A tyrosine on a loop of the ribosome maturation factor RimM, from Gammaproteobacteria, is the landmark of this site. Side chains from CDR1 and CDR3 of a nanobody gather around it, while CDR2 lies against strands bearing a valine, an isoleucine and a glutamate. None of these nanobodies has been made or assayed, so every structure and binding effect is a prediction.

Target sequence: MSMKGKETMSNEKIVVGKFGATYGIRGWLKVFSYTDNAESIFDYSPWYINQKGKWVEYKVESWKRHNKGMVAKLEDMDVREDAHLMTNFEIAIDPAVLPELSED

Starting nanobody: QVQLQESGGGLVQAGGSLRLSCAASGSIFSILLMGWYRQAPGKQRELVAAITDGGNIYYANSVKGRFTISRDNAANTVYLQMNSLKPEDTAVYYCNVFALDSDDPFGSYWGQGTQVTVSS

Modelled complex:
């Protein structure tokens, strides 16, 4: 009897946004938010990015509004060359961090 | 400007099926997310299903295995195939789209809603 099939290490994630183009040369990226309040995406931590089939954890260092959108800088993402690798990747979170508005 | 045209709602017996469609038109550069919400009387609006342009799909637990979301990117259209319908699925269903358009680079757009009624 194999024990492998019962342990799902999968972390079901929910996509809440997407990275756009880099902004400047210091590692900032445009962020497209799918949350009801667009800024709420920054209240969720950590962010997960699917890179080559694996969810890789990232933490937002800072964010700000810019023009009609938002830009964010990930921790340890300090130069545009590294940030560019993140463009067009979807941003996901663990569903457990979503607020349950009910205090049932 | 992005406009949404919903169709496919109606009255159906429990156990039946319906297919909802929502076509997006207008000044569209790309559509990043398409999805369906529903709201029953006296309840909060809830996300039912969503599909990203990268192919990631979400279903609410209450509909997994019964509902299937798909999209036709050439037609900018999202579908919701609803099988094994229950009276608890009775609600107004809303299409929601997140898109980049040429005049406003990113926006969220909503349909007017289509009624789905499932009778016992």
């Amino acid at each position: 009897m194999s024990m492998k099939g019962k342990e799902t290490m999968s972390n079901e994630k929910i996509v809440v946004g997407k990275f756009g183009a880099t902004y400047g040369i210091r590692g900032w990226l445009k962020v497209f938010s799918y949350t009801d309040n667009a800024e709420s995406i920054f209240d969720y931590s950590p962010w997960y990015i699917n890179q080559k089939g694996k969810w890789v954890e990232y933490k937002v260092e800072s964010w700000k509004r810019h023009n009609k959108g938002m830009v964010a800088k990930l921790e340890d993402m300090d130069v545009r060359e590294d940030a560019h690798l993140m463009t067009n990747f979807e941003i996901a979170i663990d569903p457990a961090v979503l607020p349950e508005l009910s205090e049932d | 400007q992005v406009q949404l045209q919903e169709s496919g709602g109606g009255l159906v017996q429990a156990g039946g099926s319906l297919r909802l469609s929502c076509a997006a038109s207008g000044s569209i550069f790309s559509i990043l997310l398409m999805g369906w919400y529903r709201q029953a009387p006296g309840k909060q609006r809830e996300l039912v299903a969503a599909i990203t342009d990268g192919g990631n799909i979400y279903y609410a637990n209450s509909v997994k295995g019964r509902f299937t979301i798909s999209r036709d990117n050439a037609a900018n259209t999202v579908y919701l195939q609803m099988n094994s319908l229950k009276p608890e699925d009775t609600a107004v269903y809303y299409c929601n789209v997140f898109a980049l358009d040429s005049d406003d680079p990113f926006g969220s757009y909503w349909g007017q809603g289509t009624q789905v009624t499932v009778s016992s």

Numbering runs sequentially along each chain and follows no antibody scheme. Changes are always in the binder, and each design is compared with the running best, initially the starting nanobody.

## Design 1

Are Phe98→His and Pro105→Asp good or bad for binding? Good, by prediction. In CDR3, His98 rests against the target's Tyr34 as phenylalanine did. Pro105 only grazes the target's Lys68, whereas aspartate forms a salt bridge with it. That charge pairing may explain the gain, though neither change is tested alone. Both enter the running best.

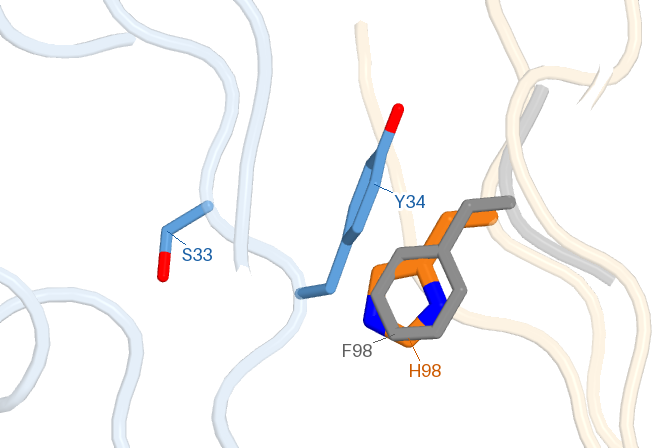
Phe98→His beside the target's Ser33 and Tyr34, with the old side chain gray, the new one orange and target residues blue. The close-ups each come from a single predicted structure, whose polar contacts are dashed; some don't hold up in repeat predictions, and the text doesn't count them.

## Design 2

Do Leu33→Ala, Thr52→Asn and Asp105→Asn make a better, worse or equivalent binder? A far worse one is predicted, with no reliable bound arrangement. Alanine offers the target's Tyr34 less surface, and Asn105 lacks the charge for a salt bridge. Thr52, in CDR2, touches the target's Val15 and hydrogen-bonds to Glu90, a fit asparagine may not reproduce.

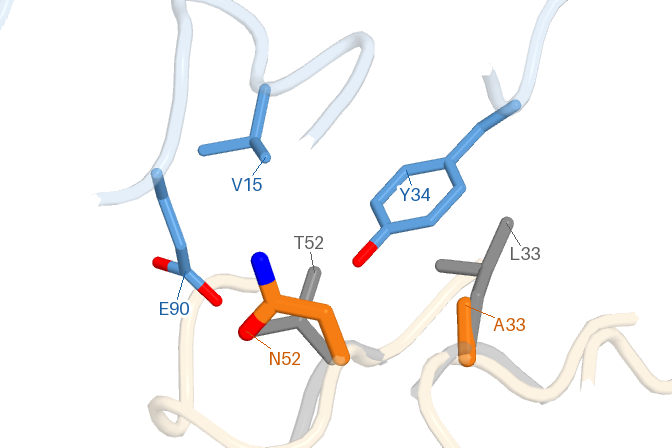
Thr52→Asn and Leu33→Ala, overlaid on the earlier pose, with the target's Val15, Tyr34 and Glu90.

## Design 3

Are Leu33→Met, Gly54→Lys and Asp105→Gln tolerated without loss of affinity? No, predicted affinity falls sharply, and the complex is uncertain. Gly54 in CDR2 hydrogen-bonds to the target's Glu90 through its backbone, an approach that a side chain might obstruct. The Lys68 charge pairing is also given up and the Tyr34 contact altered, so the cause stays open.

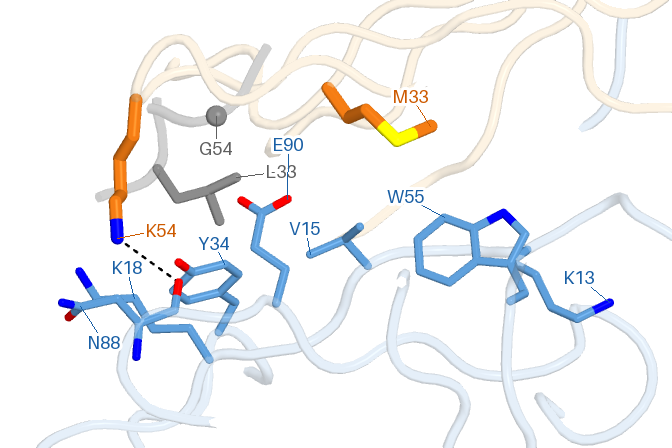
Gly54→Lys and Leu33→Met near the target's Lys18, Tyr34 and Glu90.

## Design 4

Say we engineer in Leu32→Phe, Asp53→Glu and Phe106→Leu: gain, loss or no real change? A large predicted loss, without a dependable pose. The binder's Leu32 (CDR1) and Phe106 (CDR3) both lean on the target's Phe32 and Tyr34, and a ring at binder position 32 may crowd them. Glutamate keeps the charge that pairs Asp53 with the target's Lys18, but its extra length could worsen repulsion from Glu90.

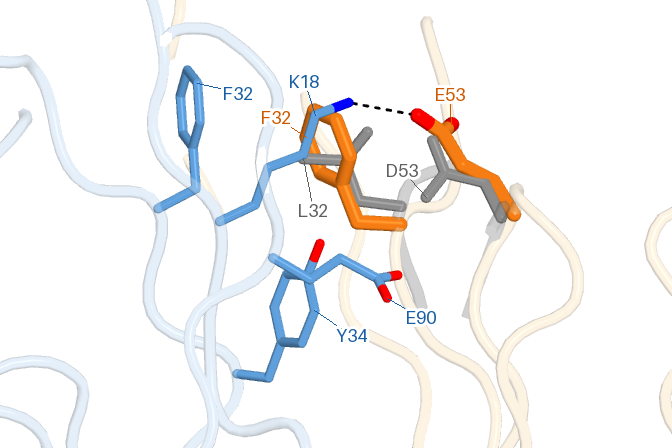
Leu32→Phe and Asp53→Glu with the target's Lys18, Phe32, Tyr34 and Glu90.

## Design 5

What's the verdict on Phe29→Ser and Leu33→Arg? Favourable: predicted binding improves. Both lie in CDR1. Position 29 has no lasting target contact before or after, and Arg33 meets the target's Tyr34 as leucine did. Arginine's flat, charged tip can suit an aromatic ring, but the contacts alone don't explain the gain. Both changes join the running best.

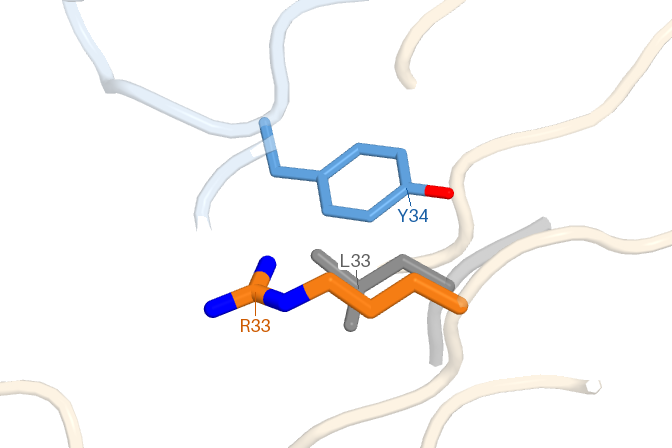
Leu33→Arg beside the target's Tyr34.

## Design 6

Are Thr52→Met, Gly54→Tyr and Asp105→Gly good or bad for binding? Very bad, the prediction says, and no trustworthy pose emerges. Methionine lacks threonine's hydroxyl for bonding to the target's Glu90, and tyrosine adds bulk where the binder's backbone approaches that same residue. Gly105 cannot pair with the target's Lys68. Any of these could contribute.

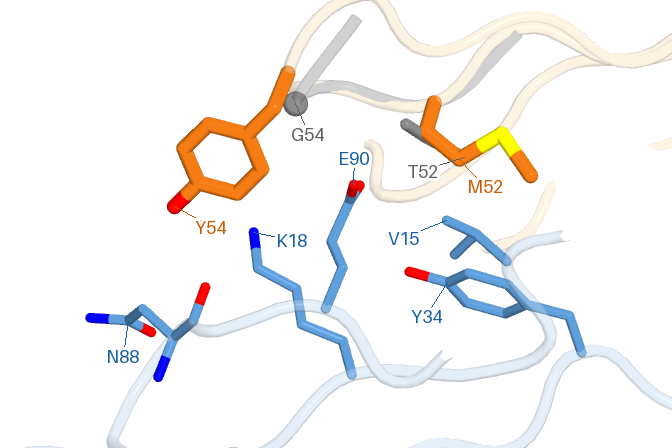
Thr52→Met and Gly54→Tyr, overlaid on the earlier pose, near the target's Val15, Lys18 and Glu90.

## Design 7

Do Leu32→Phe, Asn56→Gly and Phe106→Asp give a better, worse or equivalent binder? Far worse by prediction, with its placement unresolved. Glycine removes the CDR2 side chain that touches the target's Val15. Aspartate puts a charge where a ring covers the target's Phe32, Ser33 and Tyr34, probably a costly place to shed water. Leu32→Phe again appears only alongside other changes.

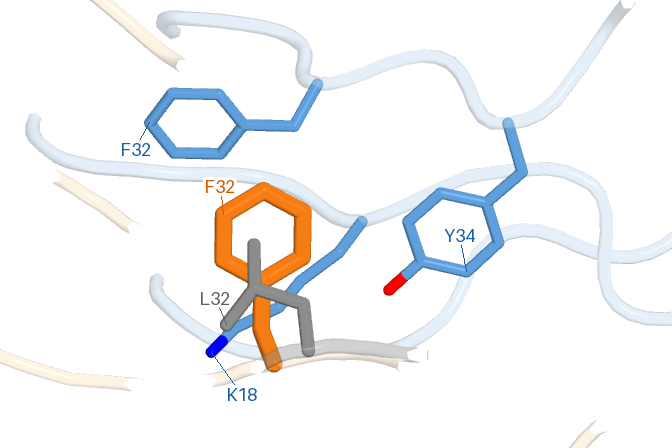
Leu32→Phe with the target's Lys18, Phe32 and Tyr34.

## Design 8

Are Leu100→Phe and Phe106→Lys tolerated? No, much of the predicted affinity is lost, and the nanobody finds no convincing position. Both original CDR3 side chains lie against the target's Phe32. One change adds bulk and the other charge, and either could spoil this nonpolar patch.

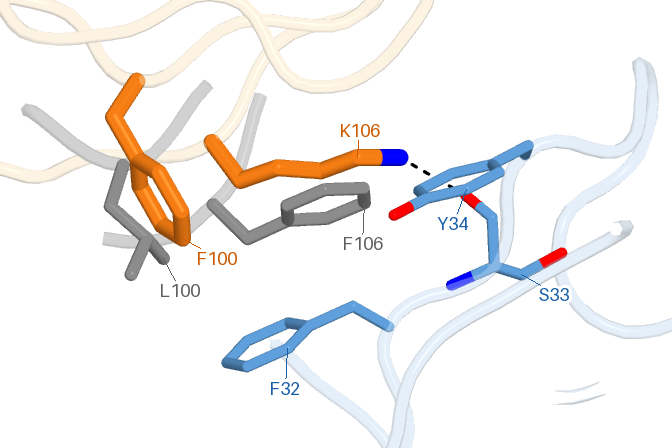
Phe106→Lys and Leu100→Phe by the target's Phe32, Ser33 and Tyr34.

## Design 9

Suppose we introduce Leu32→Met and Thr52→Tyr: gain, loss or no real change? A large computed loss. Met32 keeps the target's Phe32 and Tyr34 and adds Lys18. Tyr52 hydrogen-bonds to the backbone of the target's Val15 and reaches Tyr34, but gives up Glu90, and the nanobody shifts. The new contacts apparently cannot make up for the original seating.

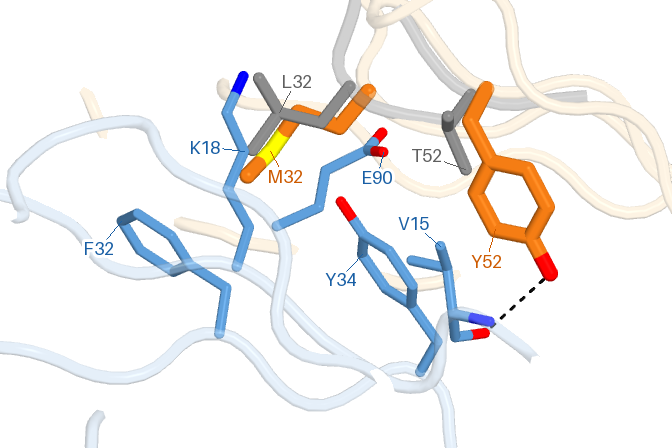
Thr52→Tyr and Leu32→Met among the target's Val15, Lys18, Phe32, Tyr34 and Glu90.

## Design 10

What's the verdict on Ser30→Gln, Tyr58→Phe and Phe106→Leu? Favourable, with stronger predicted binding. In CDR2, Tyr58 touches only the target's Ile14, whereas phenylalanine also reaches Pro95 and Leu101. Dropping the hydroxyl plausibly lets these nonpolar groups close around the ring. Leu106 keeps the target's Phe32 and Tyr34 but not Ser33, and Gln30 in CDR1 just brushes Lys18.

Elsewhere, the binder's Leu32 gains the target's Lys18, while framework Leu47 touches Leu101 and forms a backbone-to-backbone hydrogen bond with Glu100. The three changes share the credit and enter the running best.

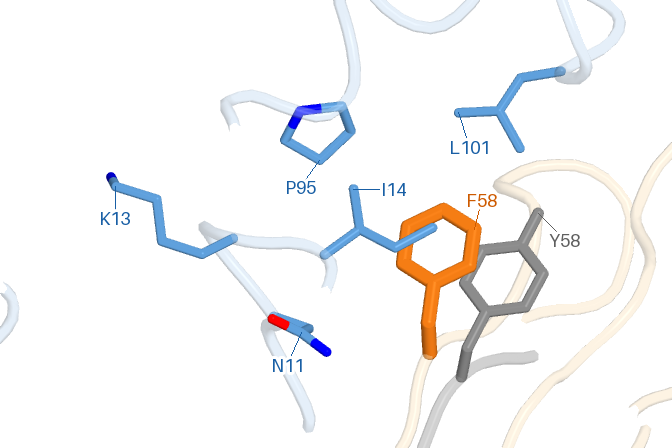
Tyr58→Phe with the target's Ile14, Pro95 and Leu101.

## Design 11

Are Arg33→Val and Asn56→His good or bad for binding? Bad, as modelled. Val33 still touches the target's Tyr34. His56 keeps the target's Val15, adds Trp55 and hydrogen-bonds to the backbone of Lys13. However, the binder's Leu32 loses Lys18 and Leu47 loses its bond to Glu100, so local gains may come at a cost elsewhere.

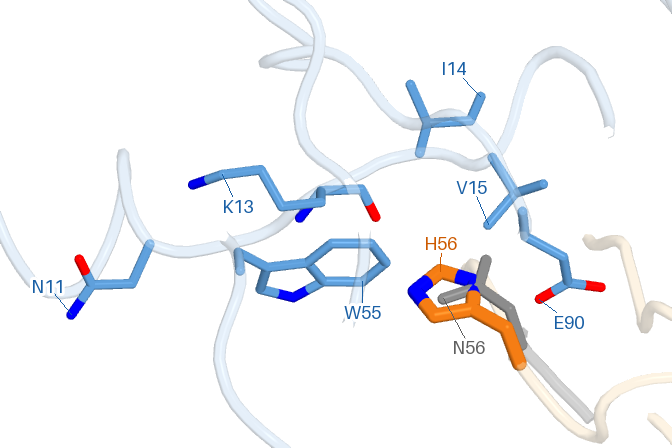
Asn56→His near the target's Lys13, Val15 and Trp55.

## Design 12

Do Thr52→Ile and Asn56→Glu yield a better, worse or equivalent binder? A much worse one in the model, which cannot place it with confidence. Both original residues touch the target's Val15. Isoleucine is branched like threonine but cannot hydrogen-bond to the target's Glu90, and Glu56 brings a negative charge that Glu90 may repel.

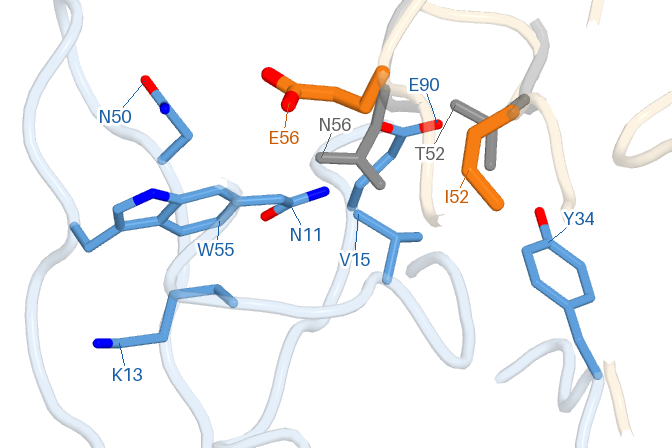
Asn56→Glu and Thr52→Ile, overlaid on the earlier pose, with the target's Lys13, Val15 and Glu90.

## Design 13

Are Leu32→Trp, Asp53→Arg and Leu100→Pro tolerated? No, expected affinity drops steeply, and no clear complex forms. Arginine might suit the target's Glu90, but it replaces the Lys18 salt bridge with like charges. Tryptophan may overfill leucine's place against the target's Lys18, Phe32 and Tyr34, and proline could distort CDR3 at its Phe32 contact.

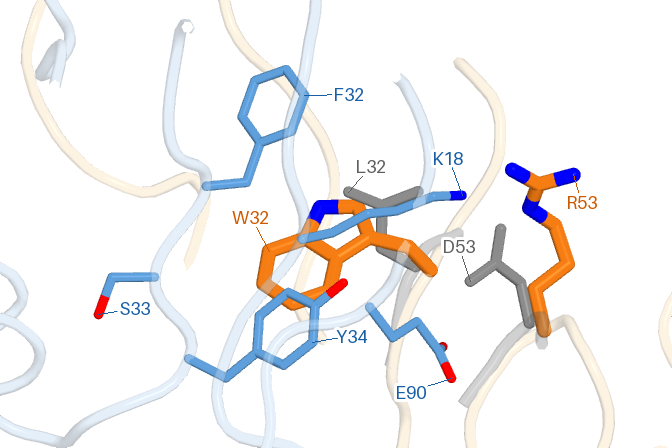
Leu32→Trp and Asp53→Arg, overlaid on the earlier pose, with the target's Lys18, Phe32, Tyr34 and Glu90.

## Design 14

Say we make Arg33→Leu and Phe58→Tyr: gain, loss or no real change? A predicted loss. Both restore starting residues. Leu33 still meets the target's Tyr34, but Tyr58 keeps only Ile14, losing Pro95 and Leu101, and the binder's Leu47 no longer bonds to Glu100. This fits the idea that the hydroxyl is unwelcome, although losing arginine may also matter.

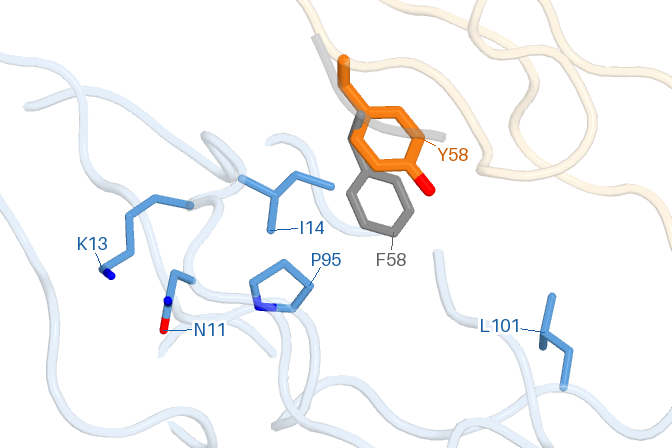
Phe58→Tyr with the target's Ile14, Pro95 and Leu101.

## Design 15

What's the verdict on Leu32→Gln and His98→Tyr? Unfavourable, with weaker predicted binding. Both keep their old contacts and add hydrogen bonds to the target's Tyr34, with Tyr98 bonding to its backbone. Meanwhile the binder's Phe58 loses Leu101 and Leu47 loses its Glu100 bond. New hydrogen bonds must repay the cost of displacing water, and these seemingly don't offset the losses.

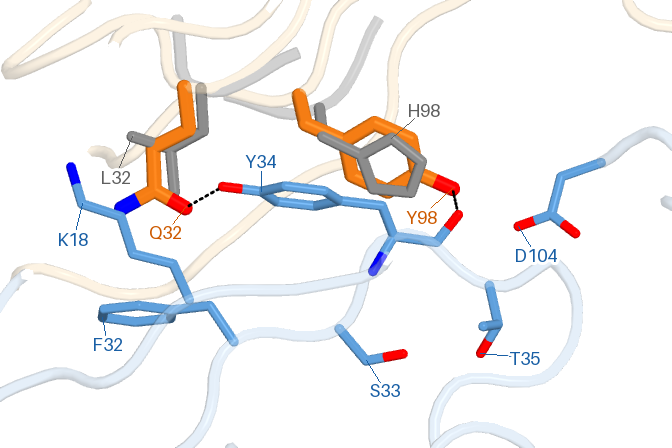
Leu32→Gln and His98→Tyr around the target's Lys18, Phe32 and Tyr34.

## Design 16

Are Leu32→Val and Phe58→Leu good or bad for binding? Bad, according to the prediction. Val32 retains only the target's Tyr34, and Leu58 keeps Ile14 and Leu101 but misses Pro95. The nanobody shifts: its Asn56 gains a bond to the target's Val15 backbone, while Leu106 leaves Tyr34 and Leu47 loses the Glu100 bond. The smaller side chains probably underfill their places.

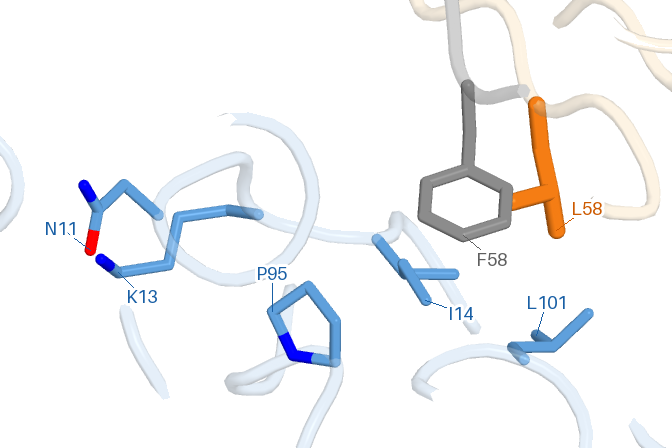
Phe58→Leu with the target's Ile14, Pro95 and Leu101.

## Design 17

Do Arg33→Leu and Phe58→Val make a better, worse or equivalent binder? A worse one, by computation. Leu33 stays on the target's Tyr34, but Val58, apparently too short, makes no lasting target contact. The binder's Leu47 loses both Glu100 and Leu101, and a hydrogen bond gained between its Asn56 and the target's Glu90 seems insufficient compensation.

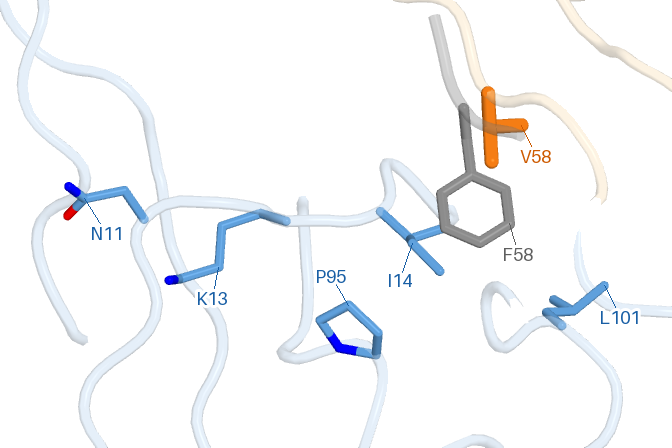
Phe58→Val with the target's Ile14, Pro95 and Leu101.

## Design 18

Are Asn56→Gly and Leu106→Asn tolerated? No, predicted affinity falls a long way. Gly56 gives up the target's Val15 and only skims Glu90, while polar Asn106 keeps Phe32 but loses Tyr34. The binder's Leu32 also loses Lys18, Phe58 loses Pro95, and Leu47 loses its Glu100 bond. Thinner packing at both changed positions may loosen the whole interface.

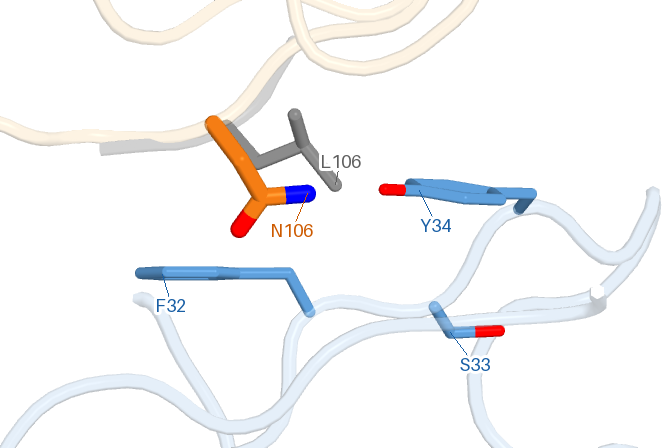
Leu106→Asn by the target's Phe32, Ser33 and Tyr34.

## What the target wants

The overall best is design 10, with a confidently modelled interface and far better predicted binding than the start. It carries Phe29→Ser, Ser30→Gln, Leu33→Arg, Tyr58→Phe, Phe98→His, Pro105→Asp and Phe106→Leu.

Final nanobody: QVQLQESGGGLVQAGGSLRLSCAASGSISQILRMGWYRQAPGKQRELVAAITDGGNIFYANSVKGRFTISRDNAANTVYLQMNSLKPEDTAVYYCNVHALDSDDDLGSYWGQGTQVTVSS

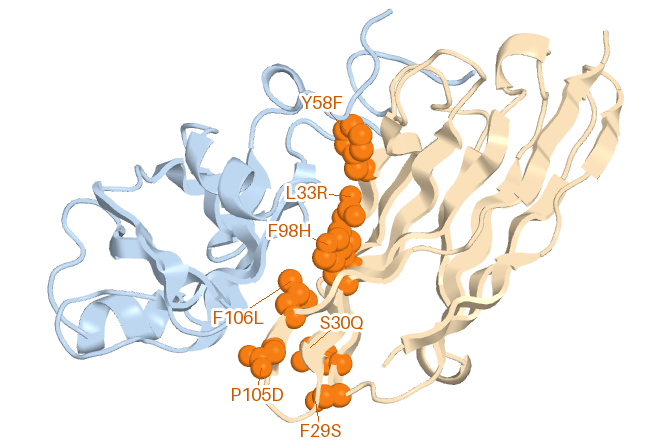
The final complex, with the target pale blue, the binder pale orange and side chains that differ from the start as orange spheres.

Because every design combines changes, preferences at single positions are inferences. Around the target's Phe32 and Tyr34, the predictions favor medium-sized nonpolar side chains, namely leucines at binder positions 32, 100 and 106, with Arg33 and His98 against the tyrosine.

In CDR2 they favor compact residues: Thr52 and the Gly54 backbone bonding to the target's Glu90, Asp53 pairing with Lys18, and Asn56 against Val15. Binder position 58 does best with phenylalanine, which spans the target's Ile14, Pro95 and Leu101 and accompanies Leu47's backbone bond to Glu100. Aspartate is favored at binder position 105, though in the final model it touches the target's Lys68 without the earlier salt bridge.

The predictions argue against bulk at binder positions 32 and 54, replacing Thr52, polar or charged residues at 106, and a hydroxyl or smaller side chain at 58. They also disfavor new hydrogen bonds that come at the expense of existing packing.